The target was a Cro/C1-type helix-turn-helix DNA-binding domain-containing protein from Flavobacterium. Its site comprised helical surfaces and adjoining loops, and the binder was a 120-residue nanobody (VHH), numbered sequentially along the chain rather than by an antibody scheme. All structures and binding outcomes were predicted by a model, not measured.

Target sequence: MTSCKSKKNNWVYFLCLMQSKIDKIEEEIVQKIFKLALEKFDGNNSLFARKSNCSEASIRRIYNGKQRMTLNMLLKLCDGLEIDLKELIEQI

Starting nanobody: QVQLQESGGGLVQAGGSLRLSCAASGSDATIEMMGWYRQAPGKQRELVAHSGIGGLLIYADSVKGRFTISRDNAKNTVYLQMNSLKPEDTAVYYCNAIAYDSSDRQYQYWGQGTQVTVSS

Predicted complex (target, then binder):
């Protein structure tokens, strides 16, 4: 991750700060999904994947930072957790 | 096949600290997630803290700011530093590990548990 303070151009510095904020929000969403899934399924990622109509591999890649969360995937995971998207992003 | 050995539990005064350790042995499988659950008498087992191999860390709301989970991947060992302990933290603490083999089959393992008792 490149430090935004090292940017010489004010426009590039602004875009860097905006992307850093976006990355932090995504990480918080993933953390909350990970926590809720552990609470609901006791670490059974195969069951979580089945309840969410997605592959277990996709869940693993998201947890490991190897895949970004699309809106479609986020809605699927909310369905598997039996929560609304509003409930998930509340307090982020 | 995987054996989880917890240690570090015991009796401690409220406000005190304990450090739990859990070492995994006995498998070629990649241990992707390691963490801690606890169960108090008459209550359901609950998540305390968990960690992913990519550095993802999570905590139950009741322990956030007081407990710190960390992991030594070289030793397949997870630690739970418990500070500012309260009587309500009294429980049996269970290590949990989630592993995948080369065919991406998931295996889940639990330790036998270690007692933590916090006196007021």
């Amino acid at each position: 991750m490149t430090s935004c303070k090292s940017k010489k151009n004010n426009w590039v510095y602004f875009l860097c700060l905006m992307q850093s904020k976006i990355d932090k929000i995504e990480e918080e969403i993933v953390q909350k999904i990970f926590k809720l899934a552990l609470e609901k399924f006791d670490g059974n990622n195969s069951l979580f994947a089945r309840k969410s109509n997605c592959s277990e591999a996709s869940i693993r890649r998201i947890y490991n930072g190897k895949q970004r969360m699309t809106l479609n995937m986020l809605l699927k995971l909310c369905d598997g957790l039996e929560i609304d998207l509003k409930e998930l992003i509340e307090q982020i | 096949q995987v054996q989880l050995q917890e240690s570090g539990g015991g009796l401690v005064q409220a406000g005190g600290s304990l450090r739990l350790s859990c070492a995994a042995s006995g498998s070629d499988a990649t241990i992707e997630m390691m963490g801690w659950y606890r169960q108090a008498p008459g209550k359901q087992r609950e998540l305390v803290a968990h960690s992913g191999i990519g550095g993802l860390l999570i905590y139950a709301d009741s322990v956030k700011g007081r407990f710190t989970i960390s992991r030594d991947n070289a030793k397949n060992t997870v630690y739970l530093q418990m500070n500012s302990l309260k009587p309500e933290d009294t429980a049996v603490y269970y290590c949990n590990a989630i592993a995948y083999d080369s065919s991406d089959r998931q295996y889940q393992y639990w330790g036998q548990g270690t007692q933590v008792t916090v006196s007021s």

In the starting complex, binder M33, L56 and I58 gathered around target F34, while framework residues L47, D61 and R45 met target L38, K35 and D42, respectively. CDR3 residues I98, Q106 and Q108 lay along the target segment from D42 to N45, and binder E32 and D104 formed salt bridges with target R60. Each step modified the best design so far, called the template, which changed only when a variant improved on it.

The first step combined I98->V and Y100->W in CDR3, and the predicted interaction lost strength against the template. The shorter valine only grazed target G43, where isoleucine had rested. Tryptophan lay against target N45 and R60 but lacked the tyrosine's hydrogen bonds to target N45 and E56. Either change could have contributed, and neither was kept.

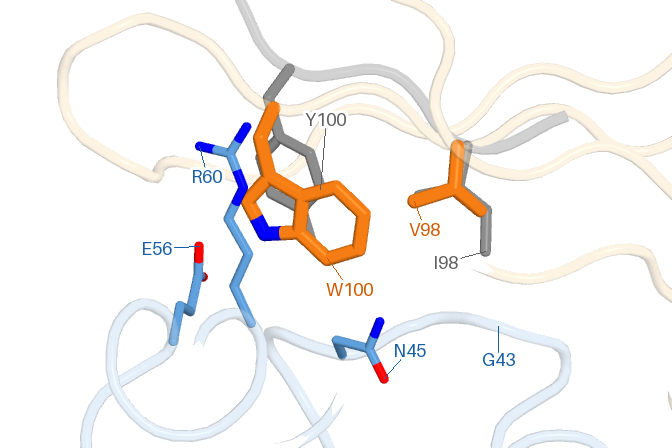
Binder I98->V and Y100->W near target G43, N45, E56 and R60, with old side chains in gray, new ones in orange and target residues in blue. Only one of the repeated predictions is pictured each time, with dashes for its possible hydrogen bonds; the text goes by what most predictions agree on, which may be fewer bonds.

The modeled complex suggested that G54->R and I58->V, both in CDR2, tightened binding. Glycine had scarcely reached target N64, whereas arginine lay along target N64 and G65 and hydrogen-bonded to the backbone of target Y63. Valine retained contact with target F34 and K35 but not Q31. New hydrogen bonds joined binder Y37, Y59 and Q106 to target G43, K35 and N45, respectively, while binder Y100 lost its bond to target E56. The gain could not be assigned to either replacement alone, and both entered the template.

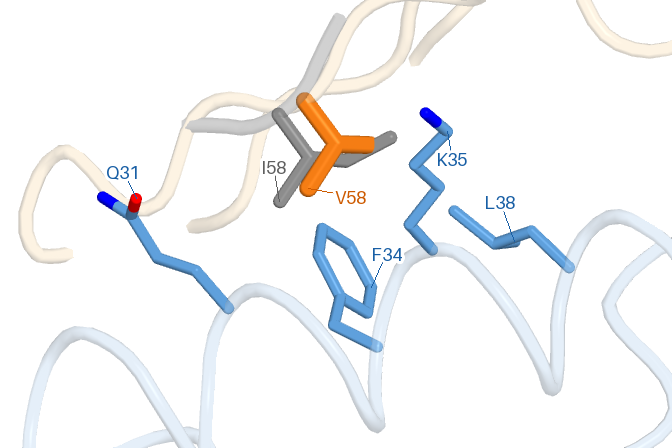
Binder I58->V near target Q31, F34, K35 and L38.

With G52->L in CDR2, predicted binding was about the same as for the template. Leucine reached target F34 and Y63, where glycine had only brushed F34, but binder L56 lost its own contact with Y63. The added bulk may have redistributed packing without improving it, and glycine was retained.

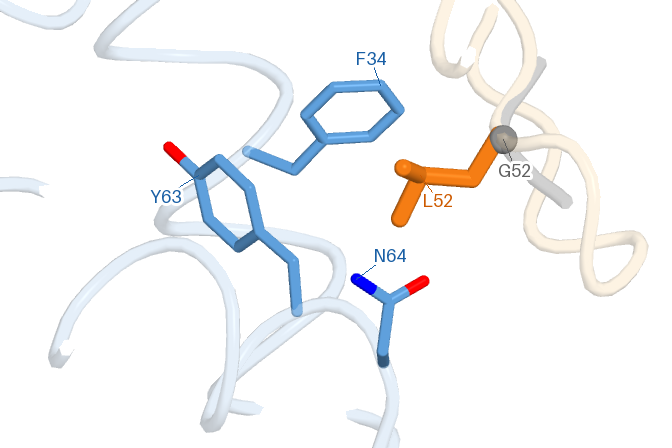
Binder G52->L near target F34, Y63 and N64.

R54->F was predicted to preserve affinity. Phenylalanine still touched target N64, but gave up the contact with target G65 and the hydrogen bond to the Y63 backbone, while binder E32 gained a bond to N64. Neither the charge nor the hydrogen bond of the arginine therefore appeared essential. The template was unchanged.

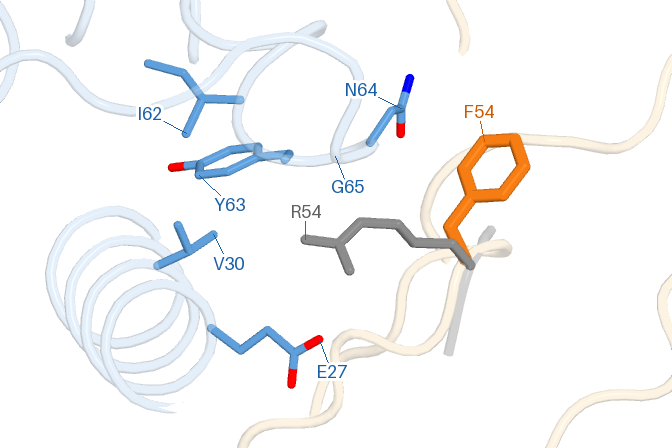
Binder R54->F near target E27, V30, I62, Y63, N64 and G65.

For Y59->N in CDR2, the computed effect on binding was neutral. Both residues hydrogen-bonded to target K35 through their own backbone, which probably explained why the side chain mattered little. Tyrosine stayed.

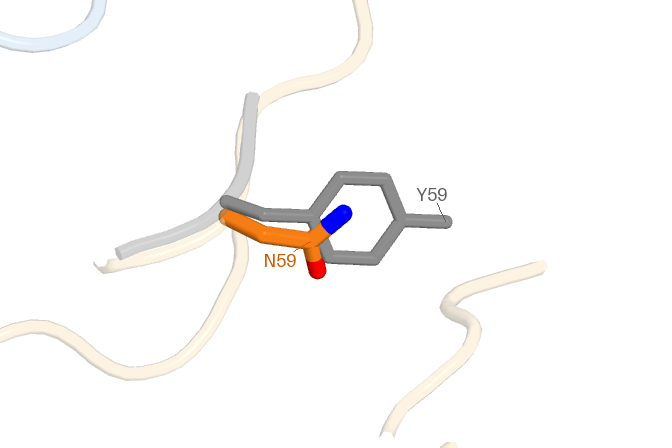
Binder Y59->N, with no target residue close enough to be drawn.

Y100->W was next made alone, and the predicted interaction kept the strength of the template. Tryptophan exchanged the hydrogen bond to target N45 for a packing contact and remained against target R60, an arrangement that suits either aromatic ring. This pointed to I98->V as the likelier cause of the loss in the first step, although the template had changed in between. The replacement was not adopted.

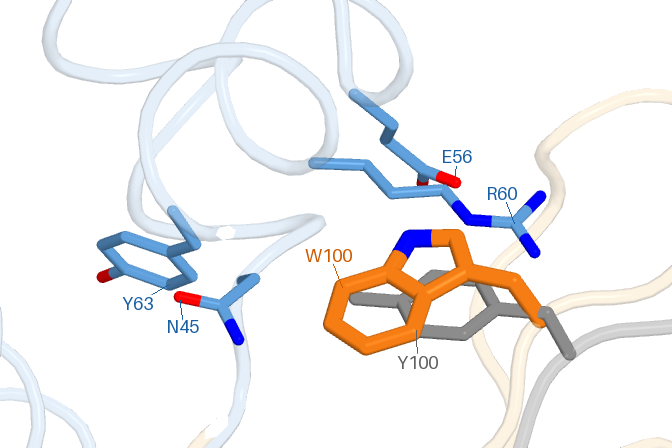
Binder Y100->W near target N45, E56, R60 and Y63.

Modeling of D104->N in CDR3 indicated no appreciable change in binding. The salt bridge with target R60 became a hydrogen bond, so a neutral polar partner seemed sufficient here, perhaps because binder E32 still offered R60 a negative charge. Aspartate was retained.

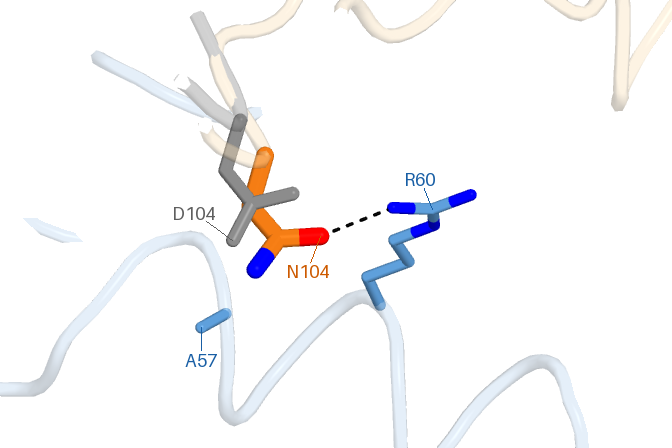
Binder D104->N near target A57 and R60.

With L56->V in CDR2 and I98->P in CDR3, predicted binding was much weaker than for the template. Leucine had spanned target V30, Q31, F34 and Y63, whereas valine reached only Q31. Proline made no steady contact with the target and, being rigid and lacking a backbone NH, may also have distorted the base of CDR3. The two effects could not be separated, and the pair was discarded.

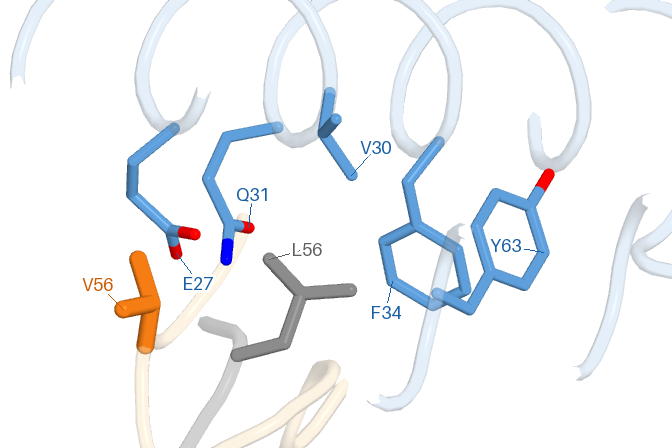
Binder L56->V near target E27, V30, Q31, F34 and Y63.

L56->E was predicted to leave affinity about the same. Of the leucine's partners, glutamate kept only target F34, possibly through the nonpolar stem of its side chain. The contacts did not explain why so much packing could be lost without cost, but the position evidently tolerated a charge. Leucine remained in the template.

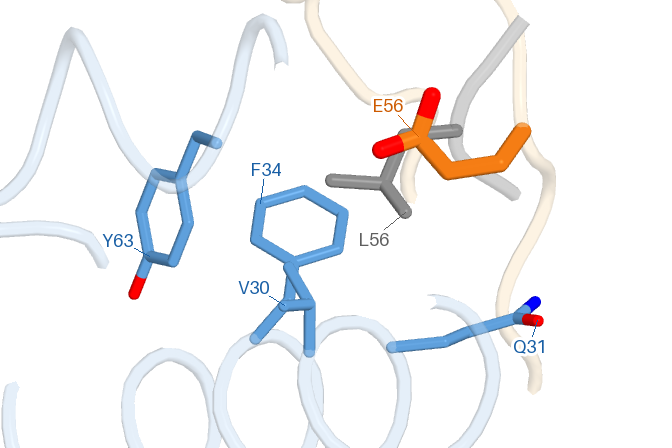
Binder L56->E near target V30, Q31, F34 and Y63.

The computed effect of L56->A on binding was unfavorable. Alanine left the leucine's patch almost entirely and only skimmed target Q31. Binder I53 took up contacts with target Q31, F34 and Y63, while binder M33 lost Y63. Taken with the glutamate result, this suggested that position 56 needed some reach more than it needed strict hydrophobicity. Alanine was rejected.

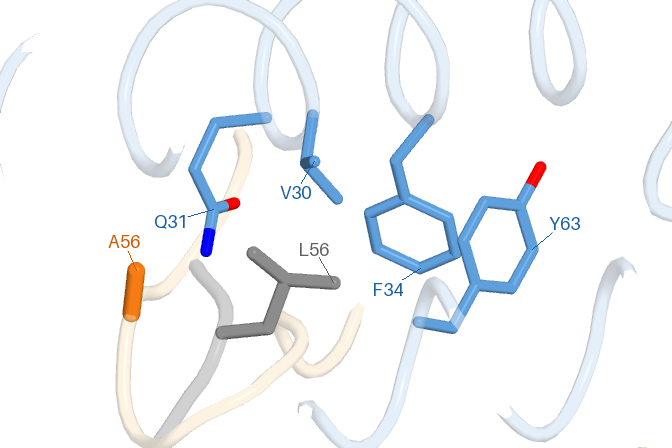
Binder L56->A near target V30, Q31, F34 and Y63.

The variant carrying R54->K and L56->F matched the template in predicted interaction strength. Lysine kept only the arginine's contact with target N64, and phenylalanine only the leucine's contact with target Q31. Both positions thus appeared to accept other large side chains, even with fewer contacts. Neither replacement was carried forward.

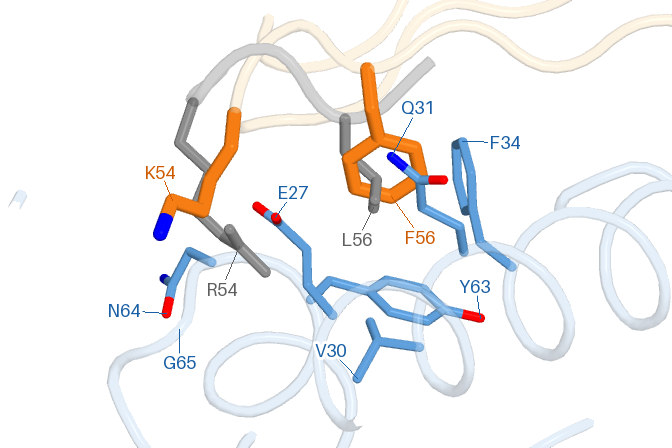
Binder R54->K and L56->F near target E27, V30, Q31, F34, Y63, N64 and G65.

The modeled complex suggested that L56->I with Y100->W left binding essentially unchanged. Isoleucine covered target Q31 and F34 but not V30 or Y63, and tryptophan stayed against target R60 without the hydrogen bond to N45. Other contacts may have compensated, as binder I53 met target Y63, binder R54 formed a salt bridge with target E27, and the backbone of binder D101 bonded to R60. The template stood.

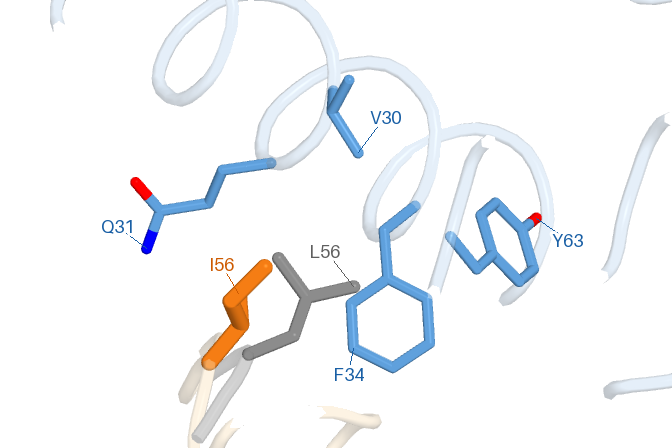
Binder L56->I near target V30, Q31, F34 and Y63.

With V58->S in CDR2 and Q106->R in CDR3, predicted binding was far weaker. The model could not place this variant reliably, so no new contacts could be described. In the template, valine had rested against target F34 and K35, a surface less suited to a small polar serine. Glutamine had hydrogen-bonded to the backbone of target G43 and N45, and the longer, donor-only arginine side chain might not reproduce that fit. Both replacements were dropped.

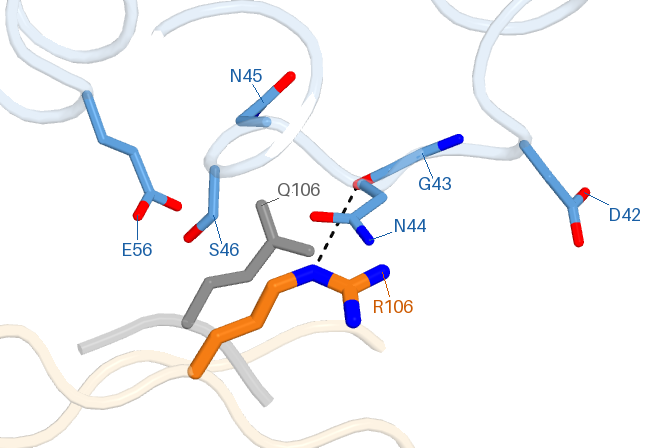
Binder Q106->R near target D42, G43, N44, N45, S46 and E56.

Y100->R was predicted to reduce affinity sharply. Arginine still lay against target R60, but it brought two positive charges together and lost the tyrosine's hydrogen bond to target N45. Since tryptophan had lost that bond without penalty, repulsion was the likelier cause, possibly compounded by removal of the ring. Tyrosine was kept.

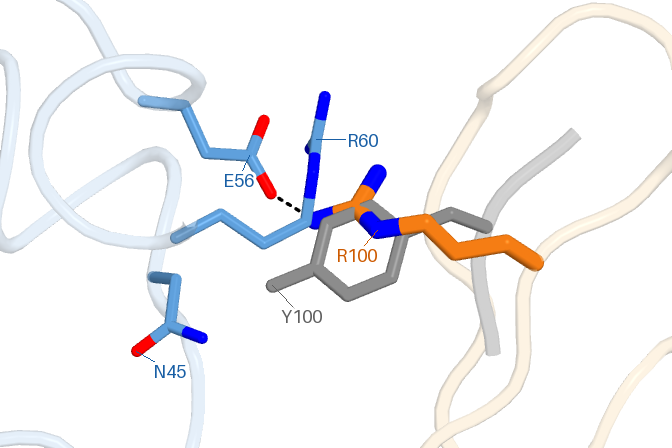
Binder Y100->R near target N45, E56 and R60.

For Q106->R with Q108->D, the computed outcome was a large loss of binding. No dependable bound arrangement emerged. The pair removed both glutamines that had engaged the target loop, including the hydrogen bond from position 108 to the backbone of target D42. Aspartate is shorter, cannot normally donate such a bond, and might have been repelled by D42. The variant was set aside.

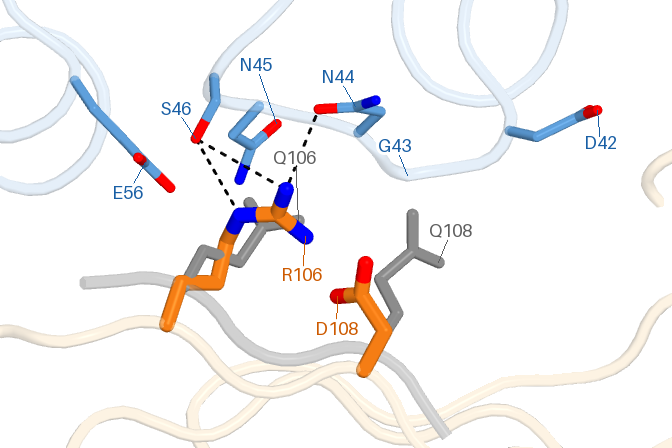
Binder Q106->R and Q108->D near target D42, G43, N44, N45, S46 and E56.

The variant with E32->I in CDR1 and Q106->R lost much of the template's predicted interaction strength, and its placement was too uncertain to interpret. Isoleucine could not maintain the glutamate's salt bridge with target R60. Q106->R had now accompanied large losses with different partners, which made it the common suspect, although it was never tested alone. Neither replacement was kept.

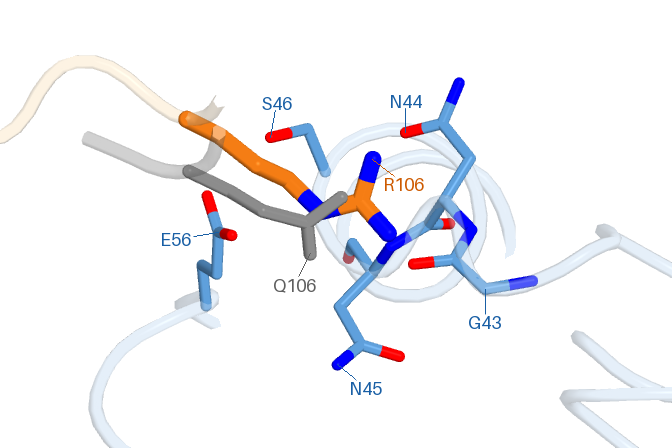
Binder Q106->R near target G43, N44, N45, S46 and E56, with the variant laid onto the earlier design's pose.

Modeling indicated that M33->I in CDR1, together with I98->H, loosened binding greatly. Methionine had touched both target F34 and Y63, whereas isoleucine, which branches next to the backbone, reached only F34. Histidine still contacted target G43, but neighboring binder Q106 lost its packing against target N44 and a hydrogen bond to N45. Either the reduced aromatic contact or a disturbed CDR3 could have been responsible, and the pair was rejected.

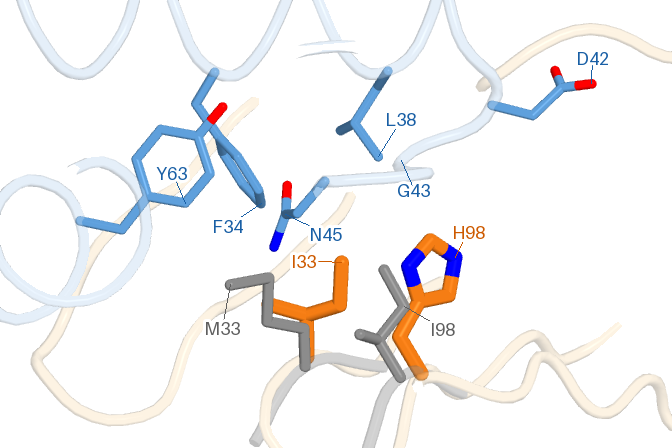
Binder M33->I and I98->H near target F34, L38, D42, G43, N45 and Y63.

With Y100->Q and Q108->K, predicted binding fell far below that of the template, and the model found no trustworthy complex. The first replacement removed the ring beside target R60, and the second removed the amide bonded to the backbone of target D42. Any attraction between lysine and D42 was apparently insufficient, though the individual effects remained unknown. The template was retained.

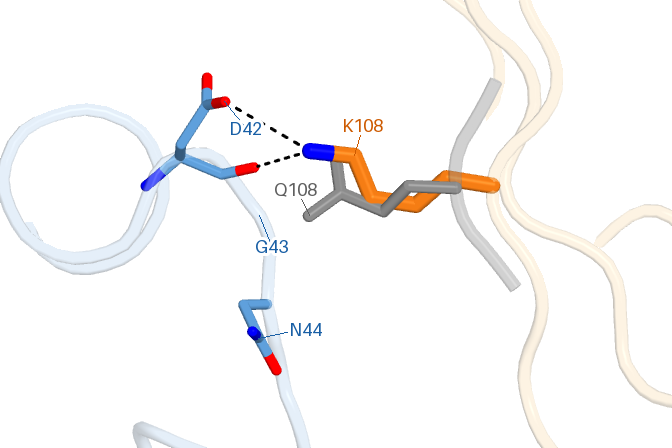
Binder Q108->K near target D42, G43 and N44.

M33->L was predicted to enhance affinity. Leucine contacted the same target F34 and Y63 as methionine, and being less flexible, it may have fitted these rings at a lower conformational cost. Binder E32 gained a hydrogen bond to target N64, and the backbone of binder G55 gained one to target Q31. The improvement came even though binder R54 lost its bond to the target Y63 backbone and approached the like-charged target K66. Leucine entered the template.

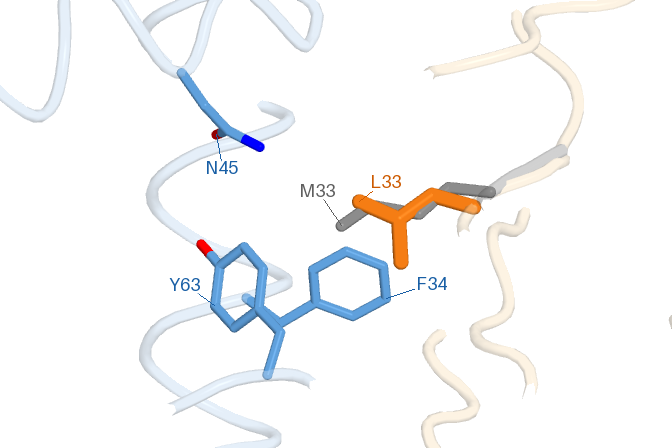
Binder M33->L near target F34, N45 and Y63.

The best design overall carried M33->L, G54->R and I58->V. It was predicted to bind far better than the starting nanobody, with a confidently modeled interface.

Final nanobody: QVQLQESGGGLVQAGGSLRLSCAASGSDATIELMGWYRQAPGKQRELVAHSGIRGLLVYADSVKGRFTISRDNAKNTVYLQMNSLKPEDTAVYYCNAIAYDSSDRQYQYWGQGTQVTVSS

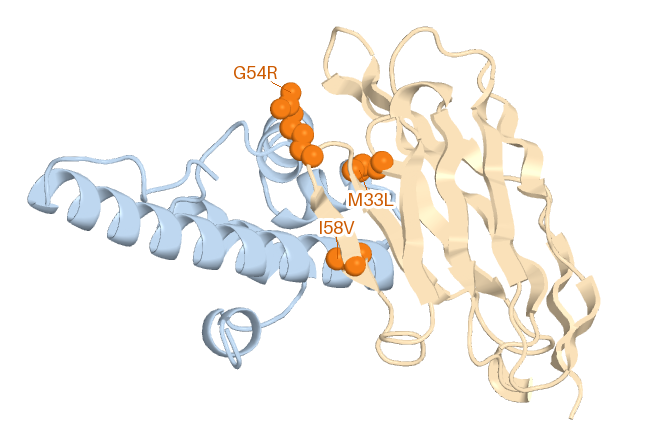
The whole final complex, with the target in pale blue, the binder in pale orange and side chains that differ from the start as orange spheres.

Overall, the predictions favored nonpolar cover over the target surface around F34 and Y63, supplied by leucine at binder position 33, valine at 58 and a side chain such as leucine at 56. Position 56 accepted varied chemistry but not truncation to alanine. Beside target R60, they favored an aromatic residue at binder position 100 and disfavored arginine, while position 104 could be acidic or a neutral amide. Along target D42 to N45, they favored keeping binder I98, Q106 and Q108, since every variant that altered one of them fared worse, though always with a second replacement present. Binder positions 52, 54 and 59 tolerated the replacements tried. The salt bridges from binder E32, R45 and D61 to target R60, D42 and K35 persisted in the final model but were not tested individually. The changes to avoid, on these predictions, were a positive charge at 100, alanine at 56 and, less certainly, arginine at 106 or other disturbances of the CDR3 residues lining the target loop.